# Side-chain edits in a minibinder against a Bdellovibrionales glutathione S-transferase

The target is a glutathione S-transferase family protein from a Bdellovibrionales bacterium, and its sequence may represent a single domain. The binder is a 69-residue miniprotein.

Target sequence: MITLYGCTTLRVLKPLIVAEELSIHYEQRYVDLVAGEHRQPAYLAINAQGRIPVLEHEGRFLSESNAIARYMADMTENTLYPRDPWTRGEMEQWIAYFSYHVERNFVNVFFSRVAGPKLFALKTDEGLVNDCLAAIQKEMPYIEGHLAKNDYLCGKDFTLADVIAFCDVLGFEAAKIDLSAYPSFLRWYESIKHRDSVKKHTPELLASPF

Starting binder sequence: MKVHIVKAKDKEELKKMAEKEPNFNLLEEGIVAVDLELSDEEVDKYIRKVLKEHGFEESEYMIYEIDWY

In silico complex, binder last:
């Protein structure tokens, strides 16, 4: 039995989509971040950093959403998690690219324009937003050029690279990030957005973007 | 990005303080959010200073972080 600790956030969405794509059964254990449950001794015993998500399986605990997604995808043979070392390397190349160069800028704009005001009554930080938007525009031609030639990040197959990258950019529409100049990116995004695995969890996320 | 949360036992006094302090954003009764462009240690010290100025003792509240990403 797999238990996923947390609440539905951009990061927690990653293993949730993997579970749906691969029909993996799991139990969700809600962790109330606003009430500070993640900072209580009981939760810190599970993850000393007090962060979500955490996967529990057979009495063992694993943190980091991308590692959890990999662990779950590695449980069965599938095309989401390729076994060929070269293909796996290409998948890992794209995950690293998005995680290092892309994610923070998208997430910061989404937080500043949407999640922060909605959940924490915060004001939008226009300076931060403008800096992040400029950084996003520097990365988009590379992403667009690749997706103009490929259905998915790793070619014809939908992989963990696409799941993770989609979650990294998911909030761009709600955050009013204008990506209309990038039709191949938008085609890729829309194709993933309409997957059953994604539609199942996206309404909860948008209602409470934790 | 981290948001500092203050949860206080005296919900009414926290609300009154939040009305006077622009950096303390009332989230719900007894809970405020603080987001400043300072280090975690600097934000923590700031929060404790302001709460003391408004008559809160440290036993009356908790400070914790939500690290959303």
């Amino acid at each position: 039995m797999i238990t996923l600790y947390g609440c539905t956030t951009l990061r927690v969405l990653k293993p949730l989509i993997v579970a749906e794509e691969l029909s993996i059964h799991y139990e969700q254990r809600y962790v109330d971040l606003v009430a500070g449950e993640h900072r209580q001794p009981a939760y810190l015993a599970i993850n000393a950093q007090g962060r979500i998500p955490v996967l529990e399986h057979e009495g063992r605990f694993l943190s980091e959403s991308n590692a959890i997604a990999r662990y779950m995808a590695d449980m069965t043979e599938n095309t989401l998690y390729p076994r060929d070392p070269w293909t796996r390397g290409e998948m890992e190349q794209w995950i690293a690219y998005f995680s290092y160069h892309v994610e923070r800028n998208f997430v910061n704009v989404f937080f500043s324009r949407v999640a922060g005001p909605k959940l924490f009554a915060l004001k939008t930080d226009e300076g931060l937003v403008n800096d992040c938007l400029a950084a996003i525009q520097k990365e988009m031609p590379y992403i667009e050029g690749h997706l103009a030639k490929n259905d998915y990040l790793c070619g014809k197959d939908f992989t963990l690279a696409d799941v993770i990258a989609f979650c990294d950019v998911l909030g761009f529409e709600a955050a009013k990030i204008d990506l209309s100049a990038y039709p191949s990116f938008l085609r890729w995004y829309e194709s993933i957005k309409h997957r059953d695995s994604v539609k199942k969890h996206t309404p909860e996320l948008l209602a409470s973007p934790f | 990005m981290k948001v500092h949360i203050v949860k206080a036992k005296d919900k009414e006094e926290l609300k009154k303080m939040a009305e006077k302090e622009p950096n303390f954003n009332l989230l719900e009764e007894g809970i405020v959010a603080v987001d400043l462009e300072l280090s975690d240690e600097e934000v923590d010290k700031y929060i404790r200073k302001v709460l003391k100025e408004h008559g809160f003792e440290e036993s009356e509240y908790m400070i914790y972080e939500i690290d959303w990403y």

The target's site includes a hydrophobic surface formed by Leu33, Val34, Phe110, Phe111 and Phe120, along with the charged residues Arg11, Arg39, Arg51 and Asp125. The binder meets it mainly through its strands. All structures and changes in binding described here come from computation, not experiment. Edits always refer to the binder, and the starting design is the first lead.

## 1. Position 59

The edit p.Ser59Glu leaves predicted affinity about the same. Neither serine nor glutamate in this binder loop makes lasting contact with the target, so the added charge has no evident partner. The starting design remains the current lead.

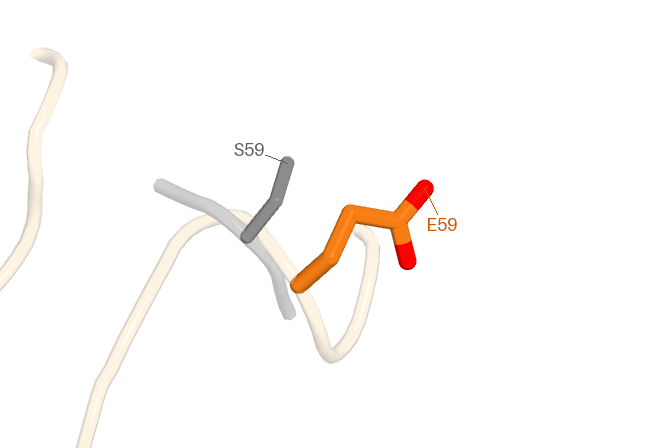
Close-up of p.Ser59Glu, with the old side chain gray and the new one orange; target residues, blue in the other close-ups, are too distant to be drawn. Dashes in these pictures mark polar contacts in a single prediction; the text counts only contacts that most of the models share.

## 2. Positions 43, 64 and 65

Combining p.Val43Ala, p.Tyr64Phe and p.Glu65Asp is computed to be roughly neutral, and none is kept. Binder Phe64 preserves the packing on target Val34, Ala35, Gly36, His38 and Arg39, but lacks the hydroxyl for tyrosine's hydrogen bonds to the Val34 and Gly36 backbone. Binder Asp65 gains a salt bridge with target Arg39, which may offset that loss. Position 43, in the second helix, has no persistent target contact.

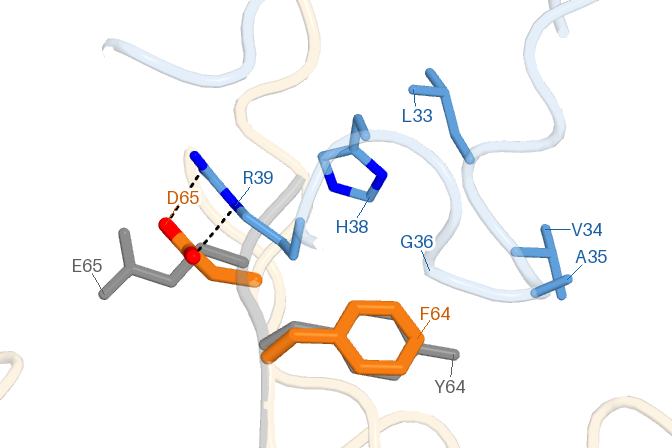
Close-up of p.Tyr64Phe and p.Glu65Asp with target Leu33 to Gly36, His38 and Arg39.

## 3. Positions 64, 65 and 67

The design with p.Tyr64Trp, p.Glu65Ala and p.Asp67Trp ranks level with the current lead, which stays. Binder Trp64 retains most of the packing and hydrogen-bonds to the backbone of target Leu33 and Val34. Binder Ala65 still bonds to target His38, since that bond uses the binder's main chain. At position 67, packing on target Arg51 replaces a salt bridge with it, while binder Ile31 loses target Val34. This fourth strand apparently accepts some exchange of interactions.

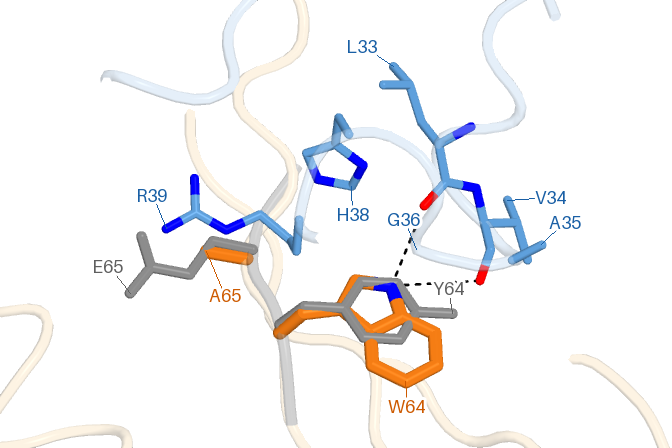
Close-up of p.Tyr64Trp and p.Glu65Ala with target Leu33 to Gly36, His38 and Arg39.

## 4. Positions 7, 37 and 64

Predicted affinity falls sharply with p.Lys7Glu, p.Glu37Leu and p.Tyr64Leu, and the edits are dropped. The complex cannot be modelled reliably. In the current lead, Lys7 only grazes target Ala35, and Glu37 lies near the like-charged target Asp125. Leucine at 64 may cover the target's Val34–Arg39 stretch less well than the rings tolerated earlier, although the edits cannot be separated.

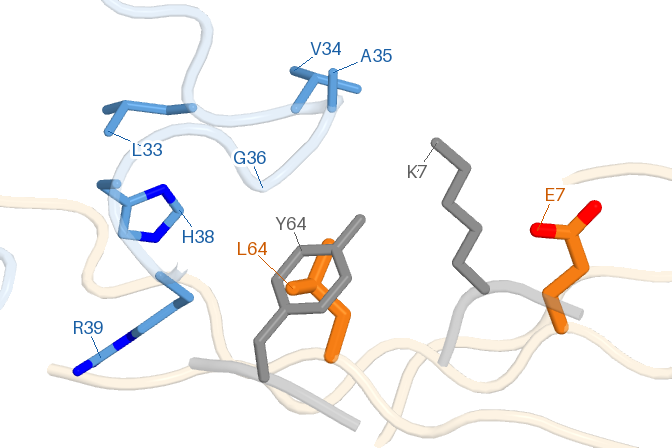
Close-up of p.Tyr64Leu and p.Lys7Glu with target Leu33 to Gly36, His38 and Arg39.

## 5. Positions 26, 66 and 69

Together, p.Leu26Met, p.Ile66Phe and p.Tyr69Gln are predicted to impair binding severely. No dependable binding arrangement emerges, and the current lead stands. Its Ile66 fits against target Leu33, Val34, Phe120 and Phe210, where a phenyl ring may be too bulky. Glutamine also removes the terminal ring that rests on target Arg11, whereas binder Leu26 has no regular contact to lose.

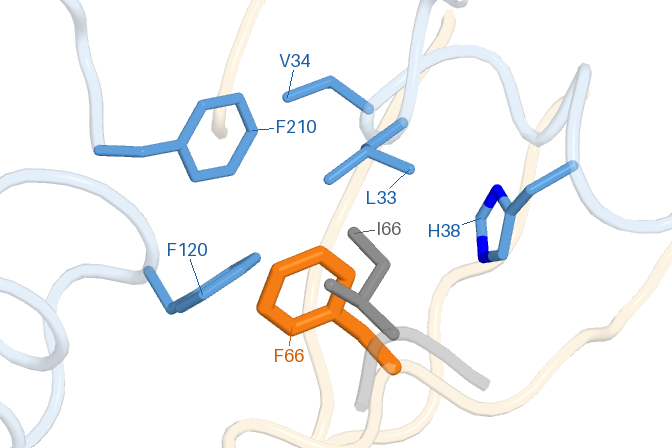
Close-up of p.Ile66Phe with target Leu33, Val34, His38, Phe120 and Phe210.

## 6. Positions 25, 64 and 67

The set p.Asn25Ser, p.Tyr64Arg and p.Asp67Asn ranks far lower and is discarded. The binder's placement becomes uncertain. Arginine at 64 would replace a ring with a positive charge near target Arg39, and asparagine at 67 cannot form the salt bridge with target Arg51. Both plausibly suit this basic region poorly, while serine shortens the side chain touching target Ala121.

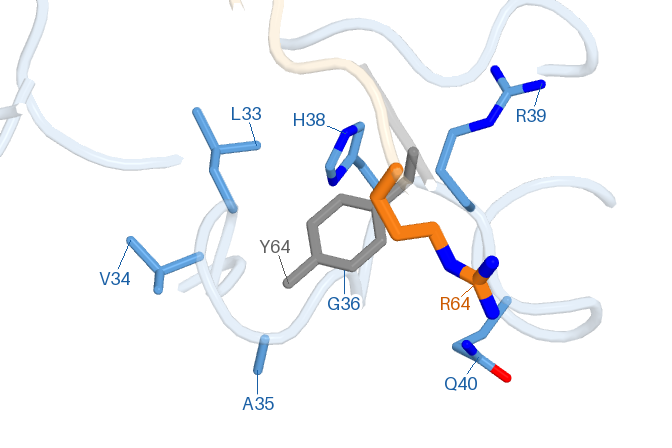
Close-up of p.Tyr64Arg with target Leu33 to Gly36 and His38 to Gln40.

## 7. Position 37

On its own, p.Glu37Lys is expected to enhance affinity, and this design becomes the current lead. The loop glutamate sits close to target Asp125, whereas lysine packs against that residue and forms a salt bridge. Turning repulsion into attraction is the likely explanation. Binder Met1 also gains contact with target Leu128.

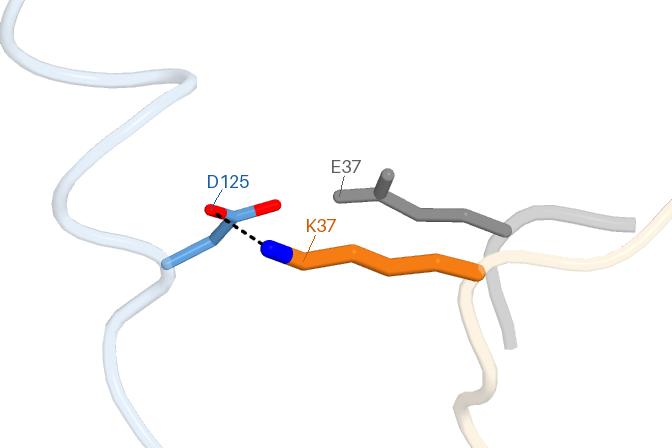
Close-up of p.Glu37Lys with target Asp125.

## 8. Position 3

The single edit p.Val3Gly is computed to be strongly unfavorable and is not retained. The model no longer settles on a bound position. Binder Val3, in the first strand, lies against target Phe111 and Phe120. Glycine removes that hydrophobic contact and favors strand structure much less than valine, so both packing and folding may suffer.

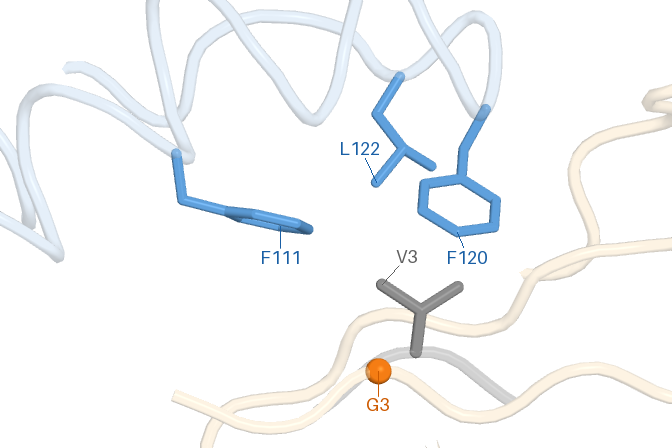
Close-up of p.Val3Gly with target Phe111, Phe120 and Leu122.

## 9. Position 68

With p.Trp68Tyr, predicted affinity is essentially unchanged, and the current lead keeps tryptophan. The smaller ring still reaches target Phe110, Phe111, Ala115 and Phe210, but loses Thr9 and Pro209. Either aromatic side chain seems to cover enough of this hydrophobic patch.

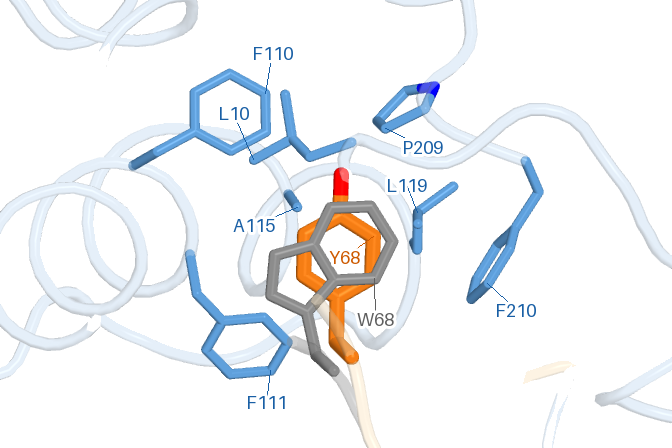
Close-up of p.Trp68Tyr with target residues including Phe110, Phe111, Ala115 and Phe210.

## 10. Position 1

Predicted affinity rises with p.Met1Pro, which is carried forward. Methionine touches target Phe111 and Leu128, while proline sits on Val107 and Phe111. Binder Val3 loses target Phe111, but binder Tyr69 gains packing on target Glu103 and main-chain hydrogen bonds with Leu10 and Arg11. The compact, rigid proline may let both ends of the binder seat better.

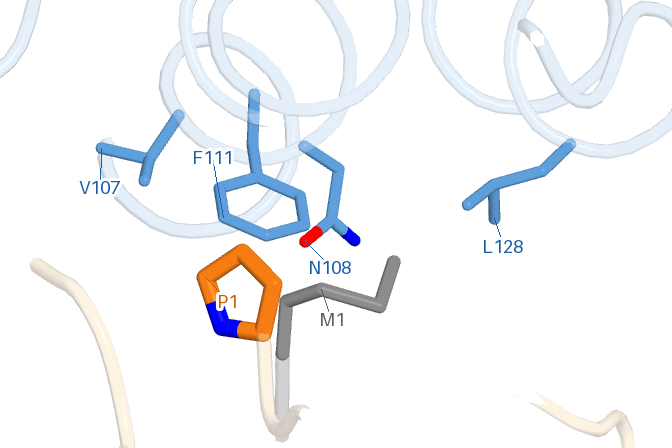
Close-up of p.Met1Pro with target Val107, Asn108, Phe111 and Leu128.

## 11. Positions 26, 66 and 67

The edits p.Leu26Ile, p.Ile66Pro and p.Asp67Asn are expected to reduce affinity greatly and are rejected. No trustworthy complex is obtained. Proline lacks a backbone amide hydrogen and could distort the fourth strand where Ile66 meets target Leu33, Val34 and Phe120. Asparagine again removes the charge that pairs with target Arg51. Binder Leu26 makes only marginal contact with target Ala121.

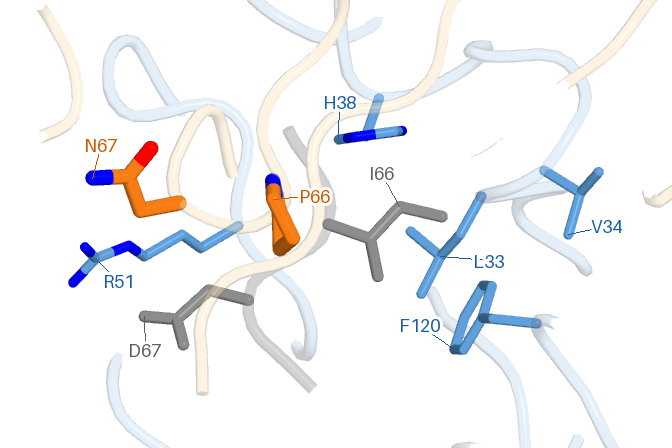
Close-up of p.Ile66Pro and p.Asp67Asn, laid onto the earlier design's pose, with target Leu33, Val34, His38, Arg51 and Phe120.

## 12. Positions 27, 31 and 69

A design carrying p.Leu27Asp, p.Ile31Phe and p.Tyr69Val ranks much lower, leaving the current lead in place. Binder Asp27 puts a carboxylate against target Phe120, probably a poor substitute for leucine, while binder Phe31 keeps contact with target Val34. Binder Val69 bonds through its backbone to target Thr9, but loses the main-chain bonds to Leu10 and Arg11 and the contact with Glu103. Binder Lys2 also approaches the like-charged target Arg51. Any of these changes could contribute.

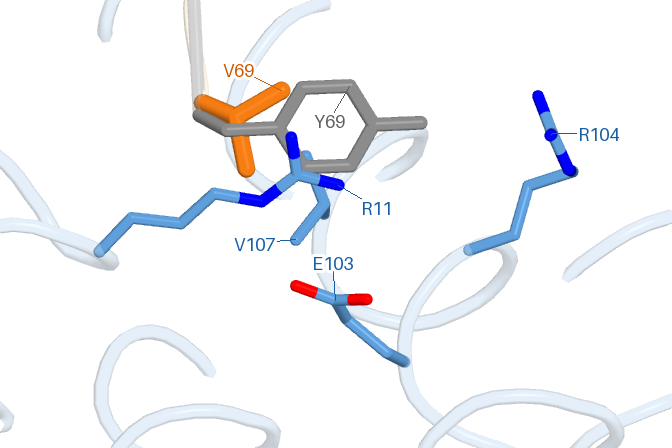
Close-up of p.Tyr69Val with target Arg11, Glu103, Arg104 and Val107.

## 13. Positions 5, 43 and 69

Jointly, p.Ile5Met, p.Val43Ala and p.Tyr69His are predicted to improve binding, and all three enter the current lead. The longer binder Met5 touches target Val34 as well as Phe120. Binder His69 loses target Glu103 but preserves the main-chain bonds to Leu10 and Arg11, and position 43 stays clear of the target.

Elsewhere, binder Asn25 gains hydrogen bonds to the backbone of target Phe120 and Ala121, and binder Pro1 reaches target Asn108. Binder Tyr64 loses its bond to target Gly36, and binder Ile66 loses target Val34. The new contacts may outweigh the losses, but no single edit can be credited.

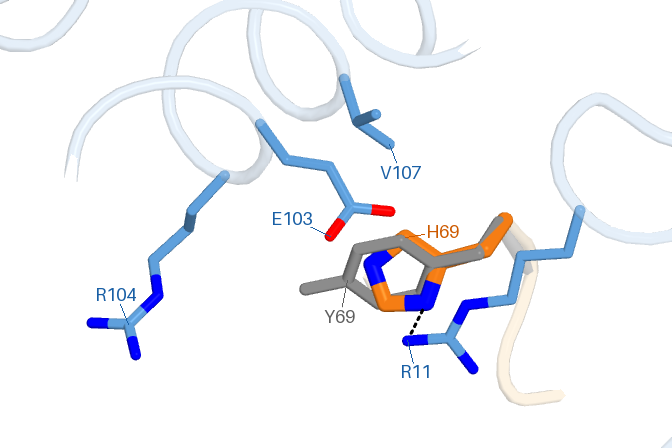
Close-up of p.Tyr69His with target Arg11, Glu103, Arg104 and Val107.

## 14. Positions 5, 22 and 64

The combination p.Met5Trp, p.Pro22Phe and p.Tyr64Trp is computed to be highly unfavorable and is set aside. Its binding mode is unresolved. Trp64 is tolerated in design 3, albeit in a different background, which casts suspicion on the other edits. Tryptophan at 5 may crowd target Val34 and Phe120, and replacing Pro22, which just brushes target Lys123, could reshape a binder loop.

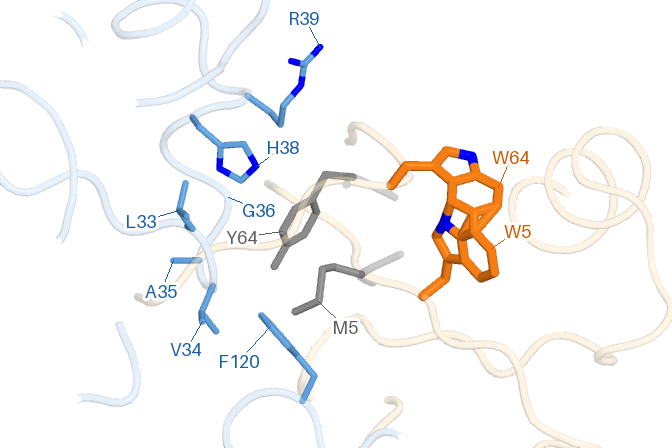
Close-up of p.Tyr64Trp and p.Met5Trp, laid onto the earlier design's pose, with target residues including Val34, His38, Arg39 and Phe120.

## 15. Positions 28, 36 and 57

The design with p.Glu28Lys, p.Leu36Val and p.Glu57Lys ranks higher and becomes the current lead. Binder Lys28, in the second strand, lightly touches target Asp32 in addition to Val34, so its charge may be a better match. Loop positions 36 and 57 have no stable target contact. Binder Pro1 loses target Asn108, and binder Trp68 loses target Phe210. These contacts do not clearly explain the gain.

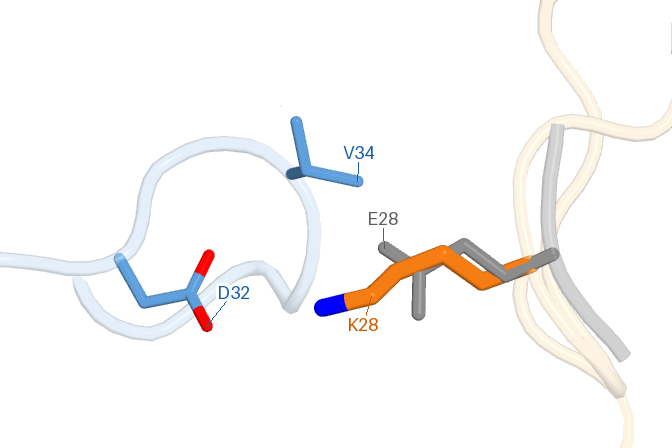
Close-up of p.Glu28Lys with target Asp32 and Val34.

## 16. Positions 33, 35 and 66

Introducing p.Ala33Ile, p.Asp35Asn and p.Ile66Asn is predicted to impair binding markedly, so the current lead is retained. Binder Ile33 still meets target Phe120, but binder Asn35 loses the salt bridge and backbone bond to target Lys123. Binder Asn66 hydrogen-bonds to target Leu33 and His38 and touches Phe210, yet leaves Phe120. Binder Asn25 also loses its bonds to the target backbone. The new polar contacts apparently fail to compensate.

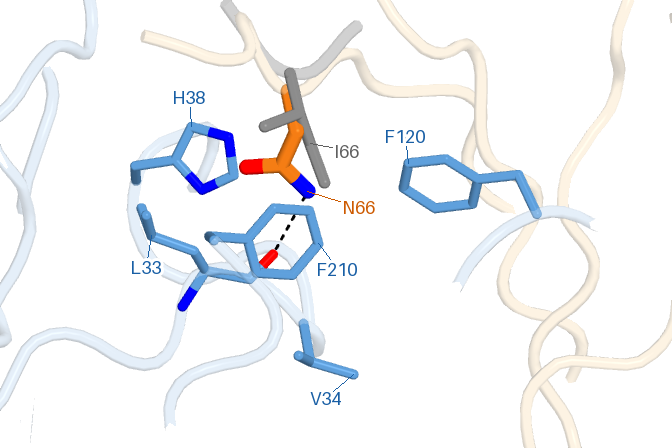
Close-up of p.Ile66Asn with target Leu33, Val34, His38, Phe120 and Phe210.

## 17. Positions 1, 37 and 65

With p.Pro1Leu, p.Lys37Glu and p.Glu65Asp, predicted affinity falls steeply, and the edits are not adopted. Binder Glu37 again faces the like-charged target Asp125. Binder Leu1 trades target Val107 for Asn108 and Leu128, binder His69 loses its bond to target Leu10, and binder Trp68 exchanges target Thr9 and Leu10 for Phe210. Binder Asp65 forms a salt bridge with target Arg39, as in design 2. Undoing the gains of designs 7 and 10 probably outweighs that bridge.

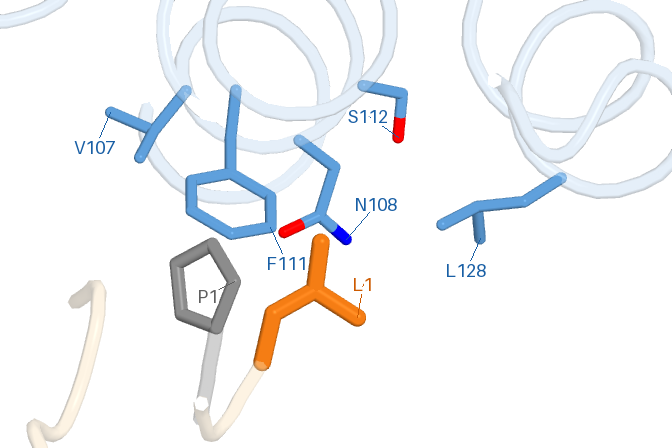
Close-up of p.Pro1Leu with target Val107, Asn108, Phe111, Ser112 and Leu128.

## The final design

Design 15 is the best overall, ranking far higher than the start with a confidently predicted interface. It carries p.Met1Pro, p.Ile5Met, p.Glu28Lys, p.Leu36Val, p.Glu37Lys, p.Val43Ala, p.Glu57Lys and p.Tyr69His.

Final binder sequence: PKVHMVKAKDKEELKKMAEKEPNFNLLKEGIVAVDVKLSDEEADKYIRKVLKEHGFKESEYMIYEIDWH

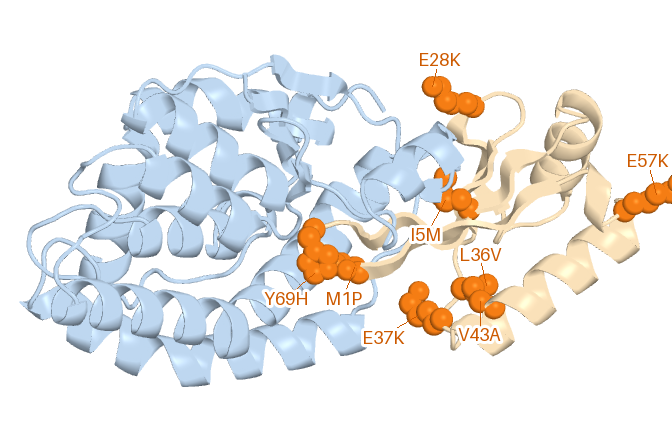
The whole final complex, with the target pale blue, the binder pale orange and side chains that differ from the start as orange spheres.

## What the predictions favor

The predictions favor small to medium hydrophobic side chains around target Phe120, supplied by binder Val3, Met5, Leu27, Ala33 and Ile66. They favor proline at position 1, against target Val107 and Phe111. Aromatic rings suit position 68, on target Phe110 and Phe111, and position 64, along the target's Val34–Arg39 stretch. Histidine or tyrosine at 69 accompanies main-chain bonding to target Leu10 and Arg11.

Among polar positions, the clearest preference is lysine at 37, near target Asp125. The best design also pairs its Asp35 with target Lys123 and its Asp67 with target Arg51, though the latter bridge is dispensable in design 3. Its Asn25 bonds to the target backbone.

The predictions argue most directly against glycine at 3 and glutamate at 37. Less certain, because they occur only alongside other edits, are the warnings against tryptophan at 5, aspartate at 27, leucine or arginine at 64, and phenylalanine, proline or asparagine at 66.